The target is a bacterial TIR domain-containing protein.

Target sequence: MLKIFISYSIKDKKIAGELKRHFESYGAVECFVAHDDIIPGSHWEQEVLRNLESSDFFMPIHTKNIEGSYWCQQEAGFALAKNIKIIPLIPDVNGSDPVGFYAKYQGFKIKLSDLHGSAKQWLIKEGIIHIENSEELEKRIIIFEASNSFYEAGINTKSLFELEREFTTGDILRIVEITLKNNQILYSWEARKYLKPFFMKNVKIISKEQLEEFLKAE

Starting minibinder sequence: QSLKEIVSHKNPNDRDDLRILLTDLERALANWDNDNEELLQYVKEAIRLTRKALAAKSEEEFREYTNKLNKTGYKIGKIADEQEQRAAQ

Computed backbone of the complex, before any changes:
Amino acid sequence: MLKIFISYSIKDKKIAGELKRHFESYGAVECFVAHDDIIPGSHWEQEVLRNLESSDFFMPIHTKNIEGSYWCQQEAGFALAKNIKIIPLIPDVNGSDPVGFYAKYQGFKIKLSDLHGSAKQWLIKEGIIHIENSEELEKRIIIFEASNSFYEAGINTKSLFELEREFTTGDILRIVEITLKNNQILYSWEARKYLKPFFMKNVKIISKEQLEEFLKAE
Amino acid sequence: QSLKEIVSHKNPNDRDDLRILLTDLERALANWDNDNEELLQYVKEAIRLTRKALAAKSEEEFREYTNKLNKTGYKIGKIADEQEQRAAQ
């Protein structure tokens, strides 16, 4: 599990929330967003430091707003002291170049119009996901969706699940929805050999209603 | 032609496939040589549901019977697959 700590000015909360959602759409990625995940009135400093210390990457969102954020400065100081890998994110609109202790770090540019694409590009650059499989995965999901018999569903499900380690959270939810909407997949004994373990593995993502609908098809 | 093949290669949502499925299931029943009583009952039910689906007067009625037929098809496929696995050991 890759852990990313996103640091941001409260004025940029929307950007941070969207990046968290897009990063976490890849099943191997977990993001902590300090201001949304801290219980008010608790030992928030200990909570922030614990999450930051356990993070693989520290990603400050470098808009013009970050310079006035005491919390971001404190988080940055800890990341520097603990040698946590720092990747400043620089929006293409209202972004600011890193200064001070951050001036030595090469920022990663993000497009506010395509935050998902920006998150994906960074994950590819870091070697966490592989570009060569994403086009093939899309092709196999389309073929899986088009299954027109129990036999086809069995073959297409087997082929799709050869790429299971590359599934994003979005892919998981899409495959679940396709399964429940296509009765040639849902009731295929051969397809269910792959799909039942898959549904059980992803119970935290799949709604209780979706899981019940899948299991009741037995 | 095995029961697994019969139920796996036909799409119950397609009326032409249902006519073929009915013919194949009726032939399997006429030549029945399987000691699994549960499988026999599911094959009989699949025949009944296929006839009901082909006689449906509305798309809603058709979907009702084909939904039940898909559930029955799963049961047939599972039992037939388990029999093939035991025979292969």

All structures and binding effects here are computed, not measured, and may be mistaken.

## Variant 1

Problem: What happens when the starting binder's first helix takes two mutations, valine 7 to isoleucine and serine 8 to leucine?

Solution: The modelled interaction gets much weaker. Originally, Val7 grazes target Phe150, while Ser8 rests against target Tyr151 and forms backbone hydrogen bonds with both residues. The variant has no reliable pose, so contacts cannot explain the loss or assign it to either mutation.

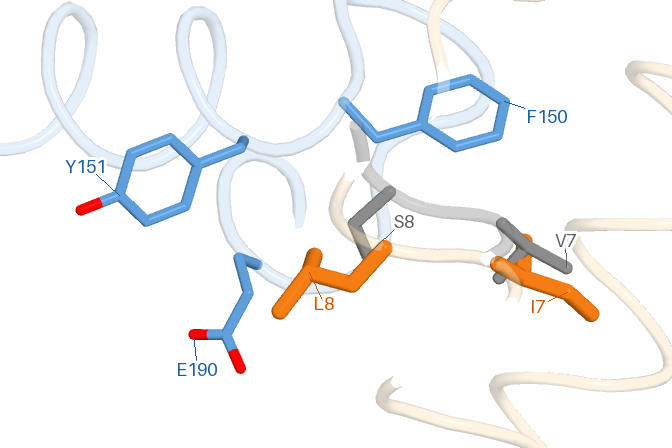
Valine 7 to isoleucine and serine 8 to leucine near target Phe150, Tyr151 and Glu190, with old side chains gray, new ones orange and target residues blue. In every panel, a dashed line is a polar contact in that particular model; the text goes by what most predictions agree on, which may be fewer bonds.

## Variant 2

Problem: How does the starting binder respond to lysine 10 to alanine and proline 12 to leucine, both in a loop?

Solution: Predicted affinity increases greatly, making this the best design so far. Both old residues only brush target Gln184. Ala10 remains peripheral, but Leu12 packs against target Phe150 and makes a backbone hydrogen bond to Gln184. Binder Val7 also settles against Phe150, while binder Asn11 loses its hydrogen bonds to target Asn148 and its packing on Gln184. Covering the hydrophobic Phe150 ring plausibly outweighs those losses, though neither mutation is tested alone.

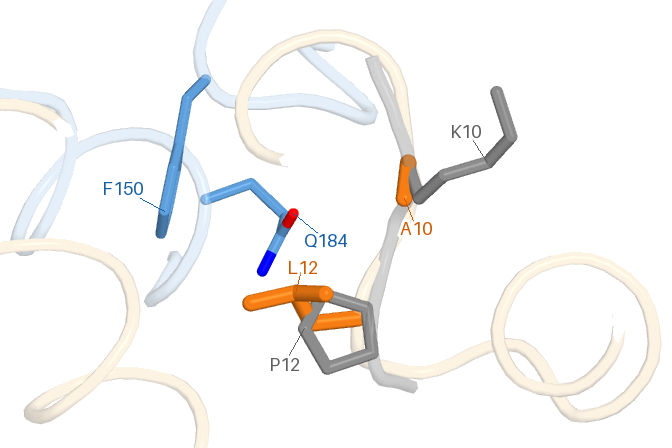
Lysine 10 to alanine and proline 12 to leucine, with target Phe150 and Gln184.

## Variant 3

Problem: Binder Lys71, in helix 4, lies against target Tyr187. What does lysine 71 to arginine do?

Solution: The variant is expected to be a much weaker binder than the best design so far. No dependable pose emerges, leaving the cause unclear. Arginine keeps the positive charge, so its broader tip may be the difficulty.

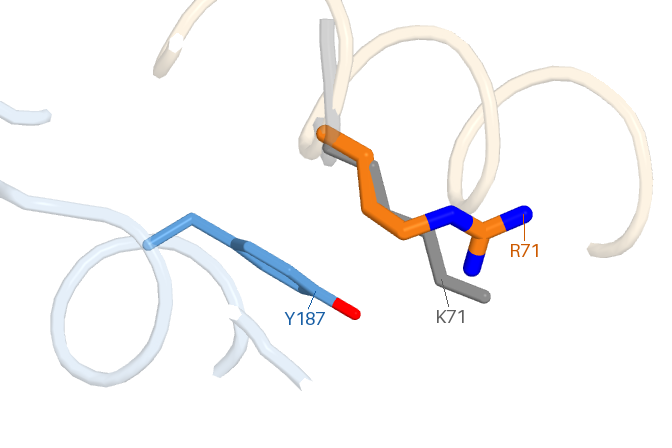
Lysine 71 to arginine beside target Tyr187.

## Variant 4

Problem: How does the best design so far fare with histidine 9 to tyrosine in helix 1 and asparagine 70 to glutamine in helix 4?

Solution: It becomes far inferior by the score. Tyr9 packs against target Tyr151, as histidine does. Gln70 still touches target Asn183 and Tyr187 but lacks asparagine's hydrogen bond to target Gln184. Binder Val7 leaves target Phe150, and the hydrogen bonds from binder Leu12 to Gln184 and binder Asn13 to Asn183 disappear, although binder Asn67 gains one to Asn183. The longer amide may disturb this polar network, but this variant alone cannot separate the mutations.

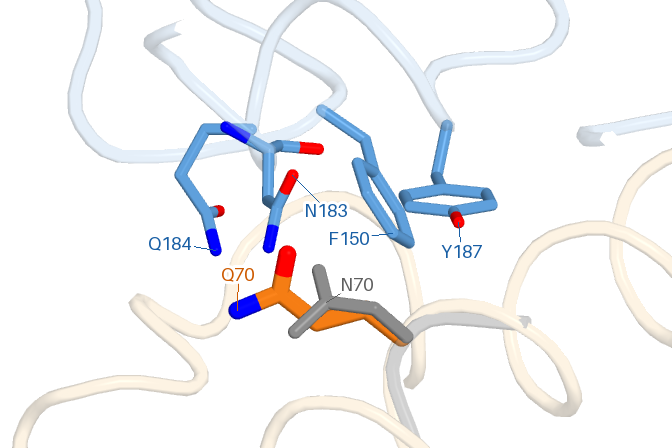
Asparagine 70 to glutamine among target Phe150, Asn183, Gln184 and Tyr187.

## Variant 5

Problem: What is the effect of histidine 9 to asparagine in the binder's first helix?

Solution: Predicted affinity decreases sharply from that of the best design so far. His9 lies against target Tyr151, whereas Asn9 only skims it and target Ser149. The smaller side chain probably offers too little surface to cover the ring.

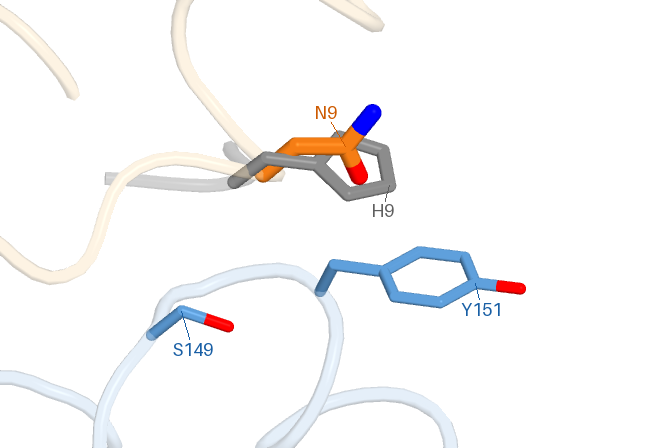
Histidine 9 to asparagine near target Ser149 and Tyr151.

## Variant 6

Problem: What follows from leucine 12 to phenylalanine in the binder's loop, together with lysine 78 to arginine in helix 4?

Solution: The modelled interaction is about as strong as before, and the best design so far stays. Phe12 keeps leucine's contact with target Phe150 and backbone hydrogen bond to target Gln184, and adds packing on Gln184. Arg78 largely gives up lysine's contact with target Trp189. Binder Asn67 replaces Asn13 in bonding to target Asn183. Gains and losses may cancel, or each may be small.

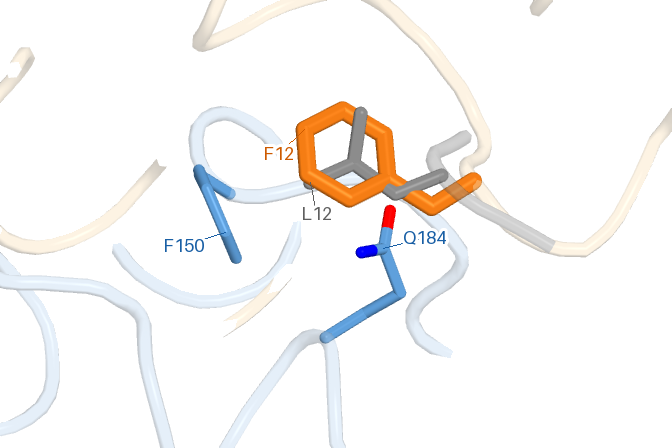
Leucine 12 to phenylalanine, with target Phe150 and Gln184.

## Variant 7

Problem: Binder helix 4 takes tyrosine 74 to histidine and aspartate 81 to glutamate. How does this compare with the best design so far?

Solution: It is inferior by the score. Tyr74 spans target Tyr187, Trp189, Arg192 and Glu218. His74 reaches only the first two, though it hydrogen-bonds to the Tyr187 backbone. Glu81 trades packing on Trp189 for a hydrogen bond, keeps the salt bridge to target Lys193 and remains near the like-charged target Glu190. Reduced packing at either position could account for the decline.

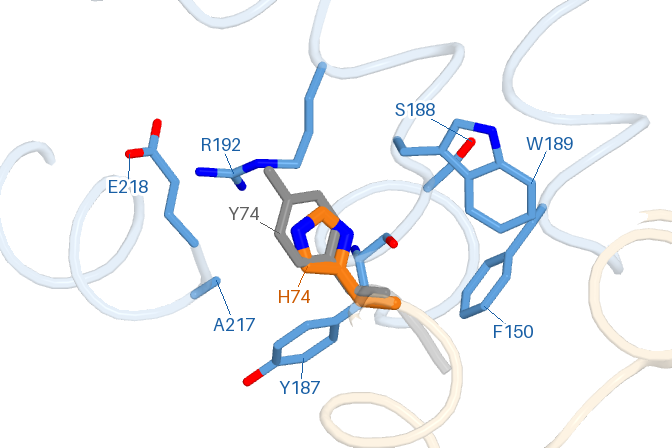
Tyrosine 74 to histidine, with target residues including Tyr187, Trp189, Arg192 and Glu218.

## Variant 8

Problem: Binder Asn11, in the loop, rests against target Asn148. What comes of asparagine 11 to tryptophan?

Solution: A much weaker binder is expected, compared with the best design so far. Trp11 keeps the Asn148 contact and adds one with target Gln184, so the contacts do not explain the drop. A bulky ring may suit this polar spot or the loop's shape poorly.

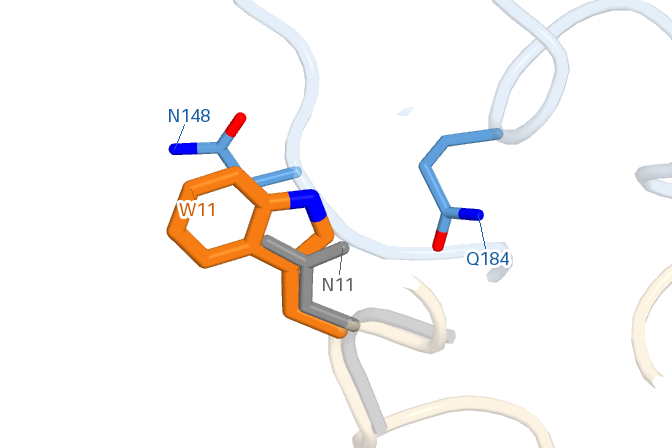
Asparagine 11 to tryptophan beside target Asn148 and Gln184.

## Variant 9

Problem: What happens with asparagine 11 to leucine in the binder's loop and aspartate 81 to lysine in helix 4?

Solution: The modelled interaction gets far weaker than in the best design so far, and the variant cannot be placed reliably. Leu11 removes a polar group next to target Asn148. Lys81 could attract target Glu190, but it puts a positive charge where aspartate pairs with target Lys193. Either mutation could be responsible.

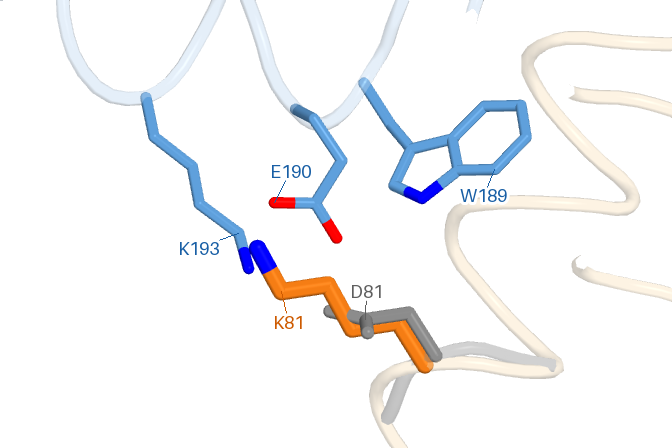
Aspartate 81 to lysine, overlaid on the earlier design's pose, with target Trp189, Glu190 and Lys193.

## Variant 10

Problem: How does the best design so far respond to tyrosine 74 to arginine, in helix 4?

Solution: Predicted affinity decreases steeply, and the pose becomes uncertain. Tyrosine's broad ring fits among target Tyr187, Trp189, Arg192 and Glu218. A flexible arginine probably cannot reproduce that packing, and Arg192 may repel it despite the nearby glutamate.

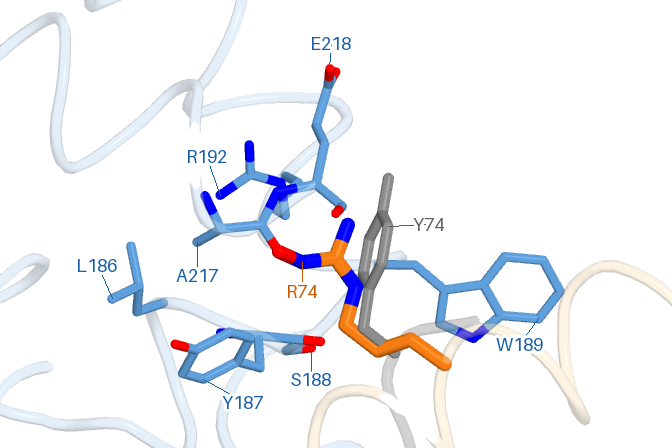
Tyrosine 74 to arginine, with target residues including Tyr187, Trp189, Arg192 and Glu218.

## Variant 11

Problem: What does histidine 9 to tyrosine do as the only mutation in the binder?

Solution: The modelled interaction gets stronger, and this becomes the best design so far. Tyr9 lies against target Tyr151 as histidine does, perhaps covering it more fully, and binder Leu12 gains packing on target Gln184. This points to glutamine 70, alone or in combination, as the trouble in variant 4.

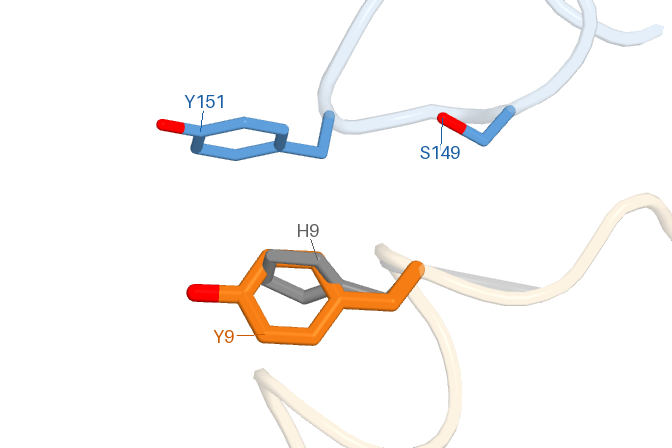
Histidine 9 to tyrosine near target Ser149 and Tyr151.

## Variant 12

Problem: With binder Tyr9 in place, what is the effect of asparagine 70 to aspartate in helix 4?

Solution: The variant is far inferior by the score and has no trustworthy pose. Asn70 packs against target Asn183 and Tyr187 and hydrogen-bonds to target Gln184. Aspartate is similar in shape, but its side chain cannot donate a hydrogen bond, and its charge may be costly to bury among these neutral residues.

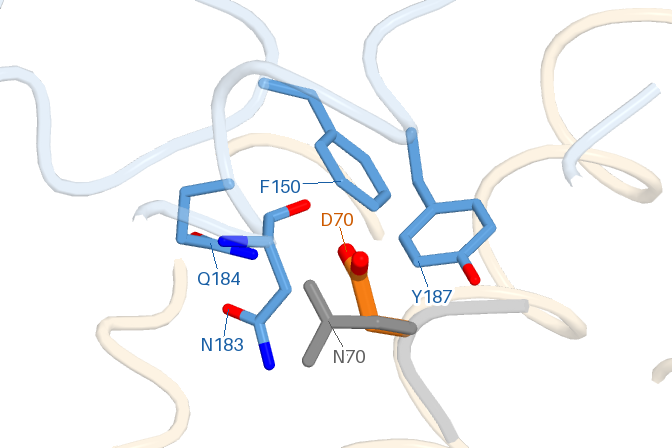
Asparagine 70 to aspartate, overlaid on the earlier design's pose, with target Phe150, Asn183, Gln184 and Tyr187.

## Variant 13

Problem: The binder takes asparagine 36 to aspartate in a loop and glycine 77 to valine in helix 4. What results?

Solution: Predicted affinity increases, and both mutations join the best design so far. Residue 36 has no lasting target contact before or after. Gly77 hardly reaches target Trp189, whereas Val77 packs against it. Binder Lys78 also packs on that ring, and binder Asp81 gains a hydrogen bond to it. Filling space beside the tryptophan is the likelier explanation, although the mutations are not separated.

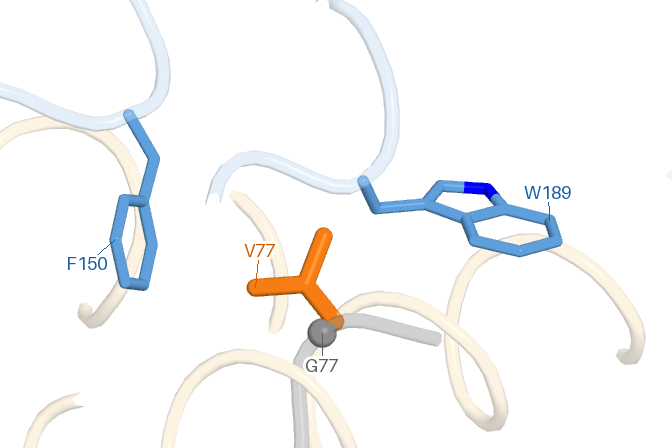
Glycine 77 to valine, with target Phe150 and Trp189.

## Variant 14

Problem: How does asparagine 70 to histidine, in binder helix 4, compare with the best design so far?

Solution: Predicted affinity is essentially unchanged, so Asn70 stays. His70 preserves the packing on target Asn183 and Tyr187 and the hydrogen bond to target Gln184. It adds packing on target Phe150 and Gln184 and a hydrogen bond to Asn183, but binder Leu12 loses its backbone bond to Gln184. Histidine's ability to donate hydrogen bonds while neutral may explain why it is tolerated.

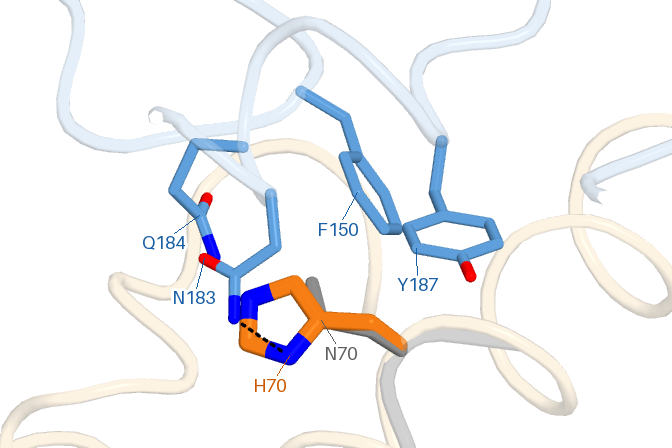
Asparagine 70 to histidine among target Phe150, Asn183, Gln184 and Tyr187.

## Variant 15

Problem: What do serine 8 to alanine in helix 1 and aspartate 81 to glutamate in helix 4 do to the best design so far?

Solution: The variant is expected to be a much weaker binder. Ala8 keeps the backbone hydrogen bonds to target Phe150 and Tyr151 but loses serine's packing on Tyr151. Glu81 still touches target Trp189 and stays near Glu190, yet loses both the hydrogen bond to Trp189 and the salt bridge to target Lys193. Both sites give something up, so their shares are unclear.

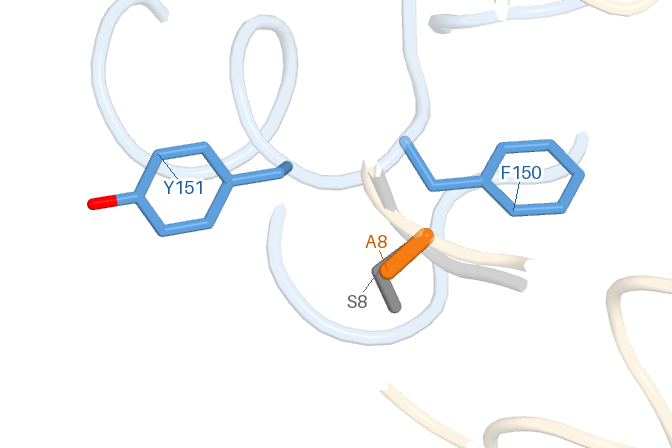
Serine 8 to alanine beside target Phe150 and Tyr151.

## Variant 16

Problem: What is the outcome of serine 8 to phenylalanine in binder helix 1 with tyrosine 74 to glutamine in helix 4?

Solution: The modelled interaction gets weaker than in the best design so far. Phe8 keeps its backbone bonds and extends its packing from target Tyr151 to Phe150 and Glu190. Gln74 hydrogen-bonds to the backbone of target Tyr187 and Ala217 but no longer packs on target Trp189, Arg192 or Glu218. Binder Val77 shifts from Trp189 to Phe150, and binder Asp81 loses its Trp189 hydrogen bond. Uncovering the tryptophan may outweigh the new contacts, though neither mutation is isolated.

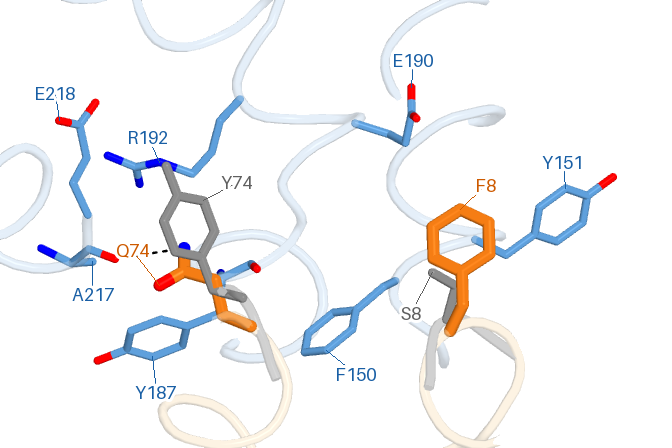
Serine 8 to phenylalanine and tyrosine 74 to glutamine, with target residues including Phe150, Tyr151, Tyr187 and Arg192.

## Variant 17

Problem: How does the binder fare with tyrosine 9 to arginine in helix 1 and glutamate 82 to leucine in helix 4?

Solution: It is level by the score with the best design so far, and neither mutation is kept. Arg9 packs against target Tyr151, as tyrosine does. Leu82 packs on target Trp189, which glutamate only grazes, and binder Asn70 gains contact with target Phe150. A long side chain may substitute for the ring at position 9, or Leu82 may be masking a loss.

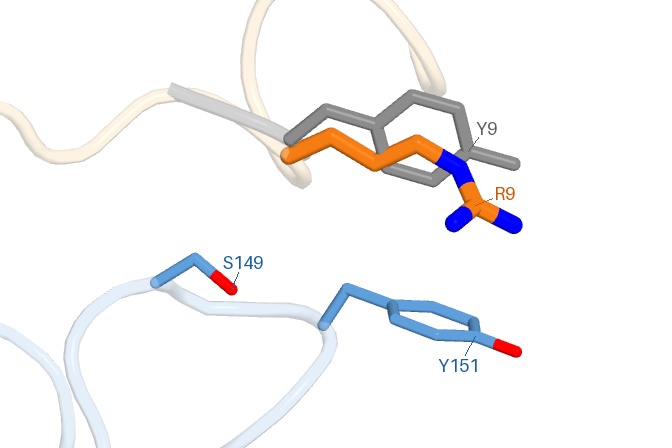
Tyrosine 9 to arginine near target Ser149 and Tyr151, with the old binder overlaid on the new pose.

## Variant 18

Problem: What happens with serine 8 to aspartate in binder helix 1 and lysine 78 to leucine in helix 4?

Solution: Predicted affinity decreases relative to the best design so far. Asp8 retains the backbone bonds to target Phe150 and Tyr151 but loses the packing on Tyr151. Leu78 lies against target Trp189, as lysine does, while binder Asp81 loses its salt bridge to target Lys193. Either loss could matter, and neither mutation is tested separately.

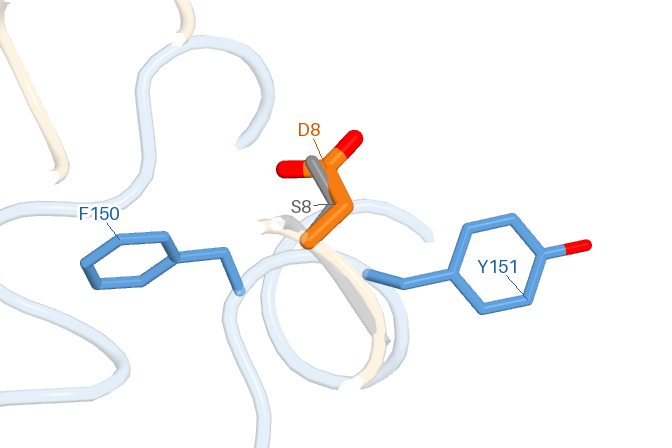
Serine 8 to aspartate beside target Phe150 and Tyr151.

## What the predictions favor

The overall best is variant 13, which is far superior to the start by the score and has a confidently modelled interface. It carries histidine 9 to tyrosine, lysine 10 to alanine, proline 12 to leucine, asparagine 36 to aspartate and glycine 77 to valine.

Final sequence: QSLKEIVSYANLNDRDDLRILLTDLERALANWDNDDEELLQYVKEAIRLTRKALAAKSEEEFREYTNKLNKTGYKIVKIADEQEQRAAQ

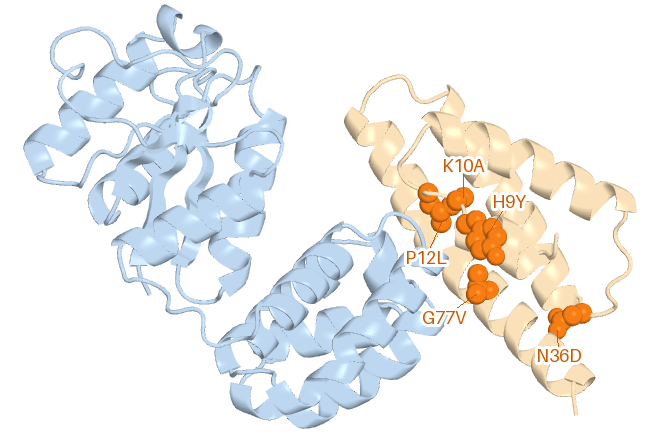
The whole final complex, with the target pale blue, the binder pale orange and side chains that differ from the start as orange spheres.

The predictions favor covering the target's aromatic rings while preserving the polar contacts around them. In the binder's first helix and loop, that means Val7 and a sizeable hydrophobic residue at 12 against target Phe150, and a large side chain at 9, such as tyrosine, against target Tyr151. Ser8 supplies backbone hydrogen bonds to both, and every variant replacing it fares worse, though always alongside another mutation. Small, polar Asn11 suits target Asn148, and Asn13 bonds to target Asn183.

In binder helix 4, the predictions favor asparagine or histidine at 70 to bond with target Gln184, Lys71 against target Tyr187, and Tyr74 spanning target Tyr187, Trp189, Arg192 and Glu218. Val77 and Lys78 help cover Trp189, while Asp81 bonds to it and pairs with target Lys193.

They disfavor a short side chain at binder position 9, bulky hydrophobic groups at 11, aspartate and probably glutamine at 70, and arginine at 71. They also argue against giving up tyrosine at 74 or, less certainly, lengthening or reversing the charge of Asp81.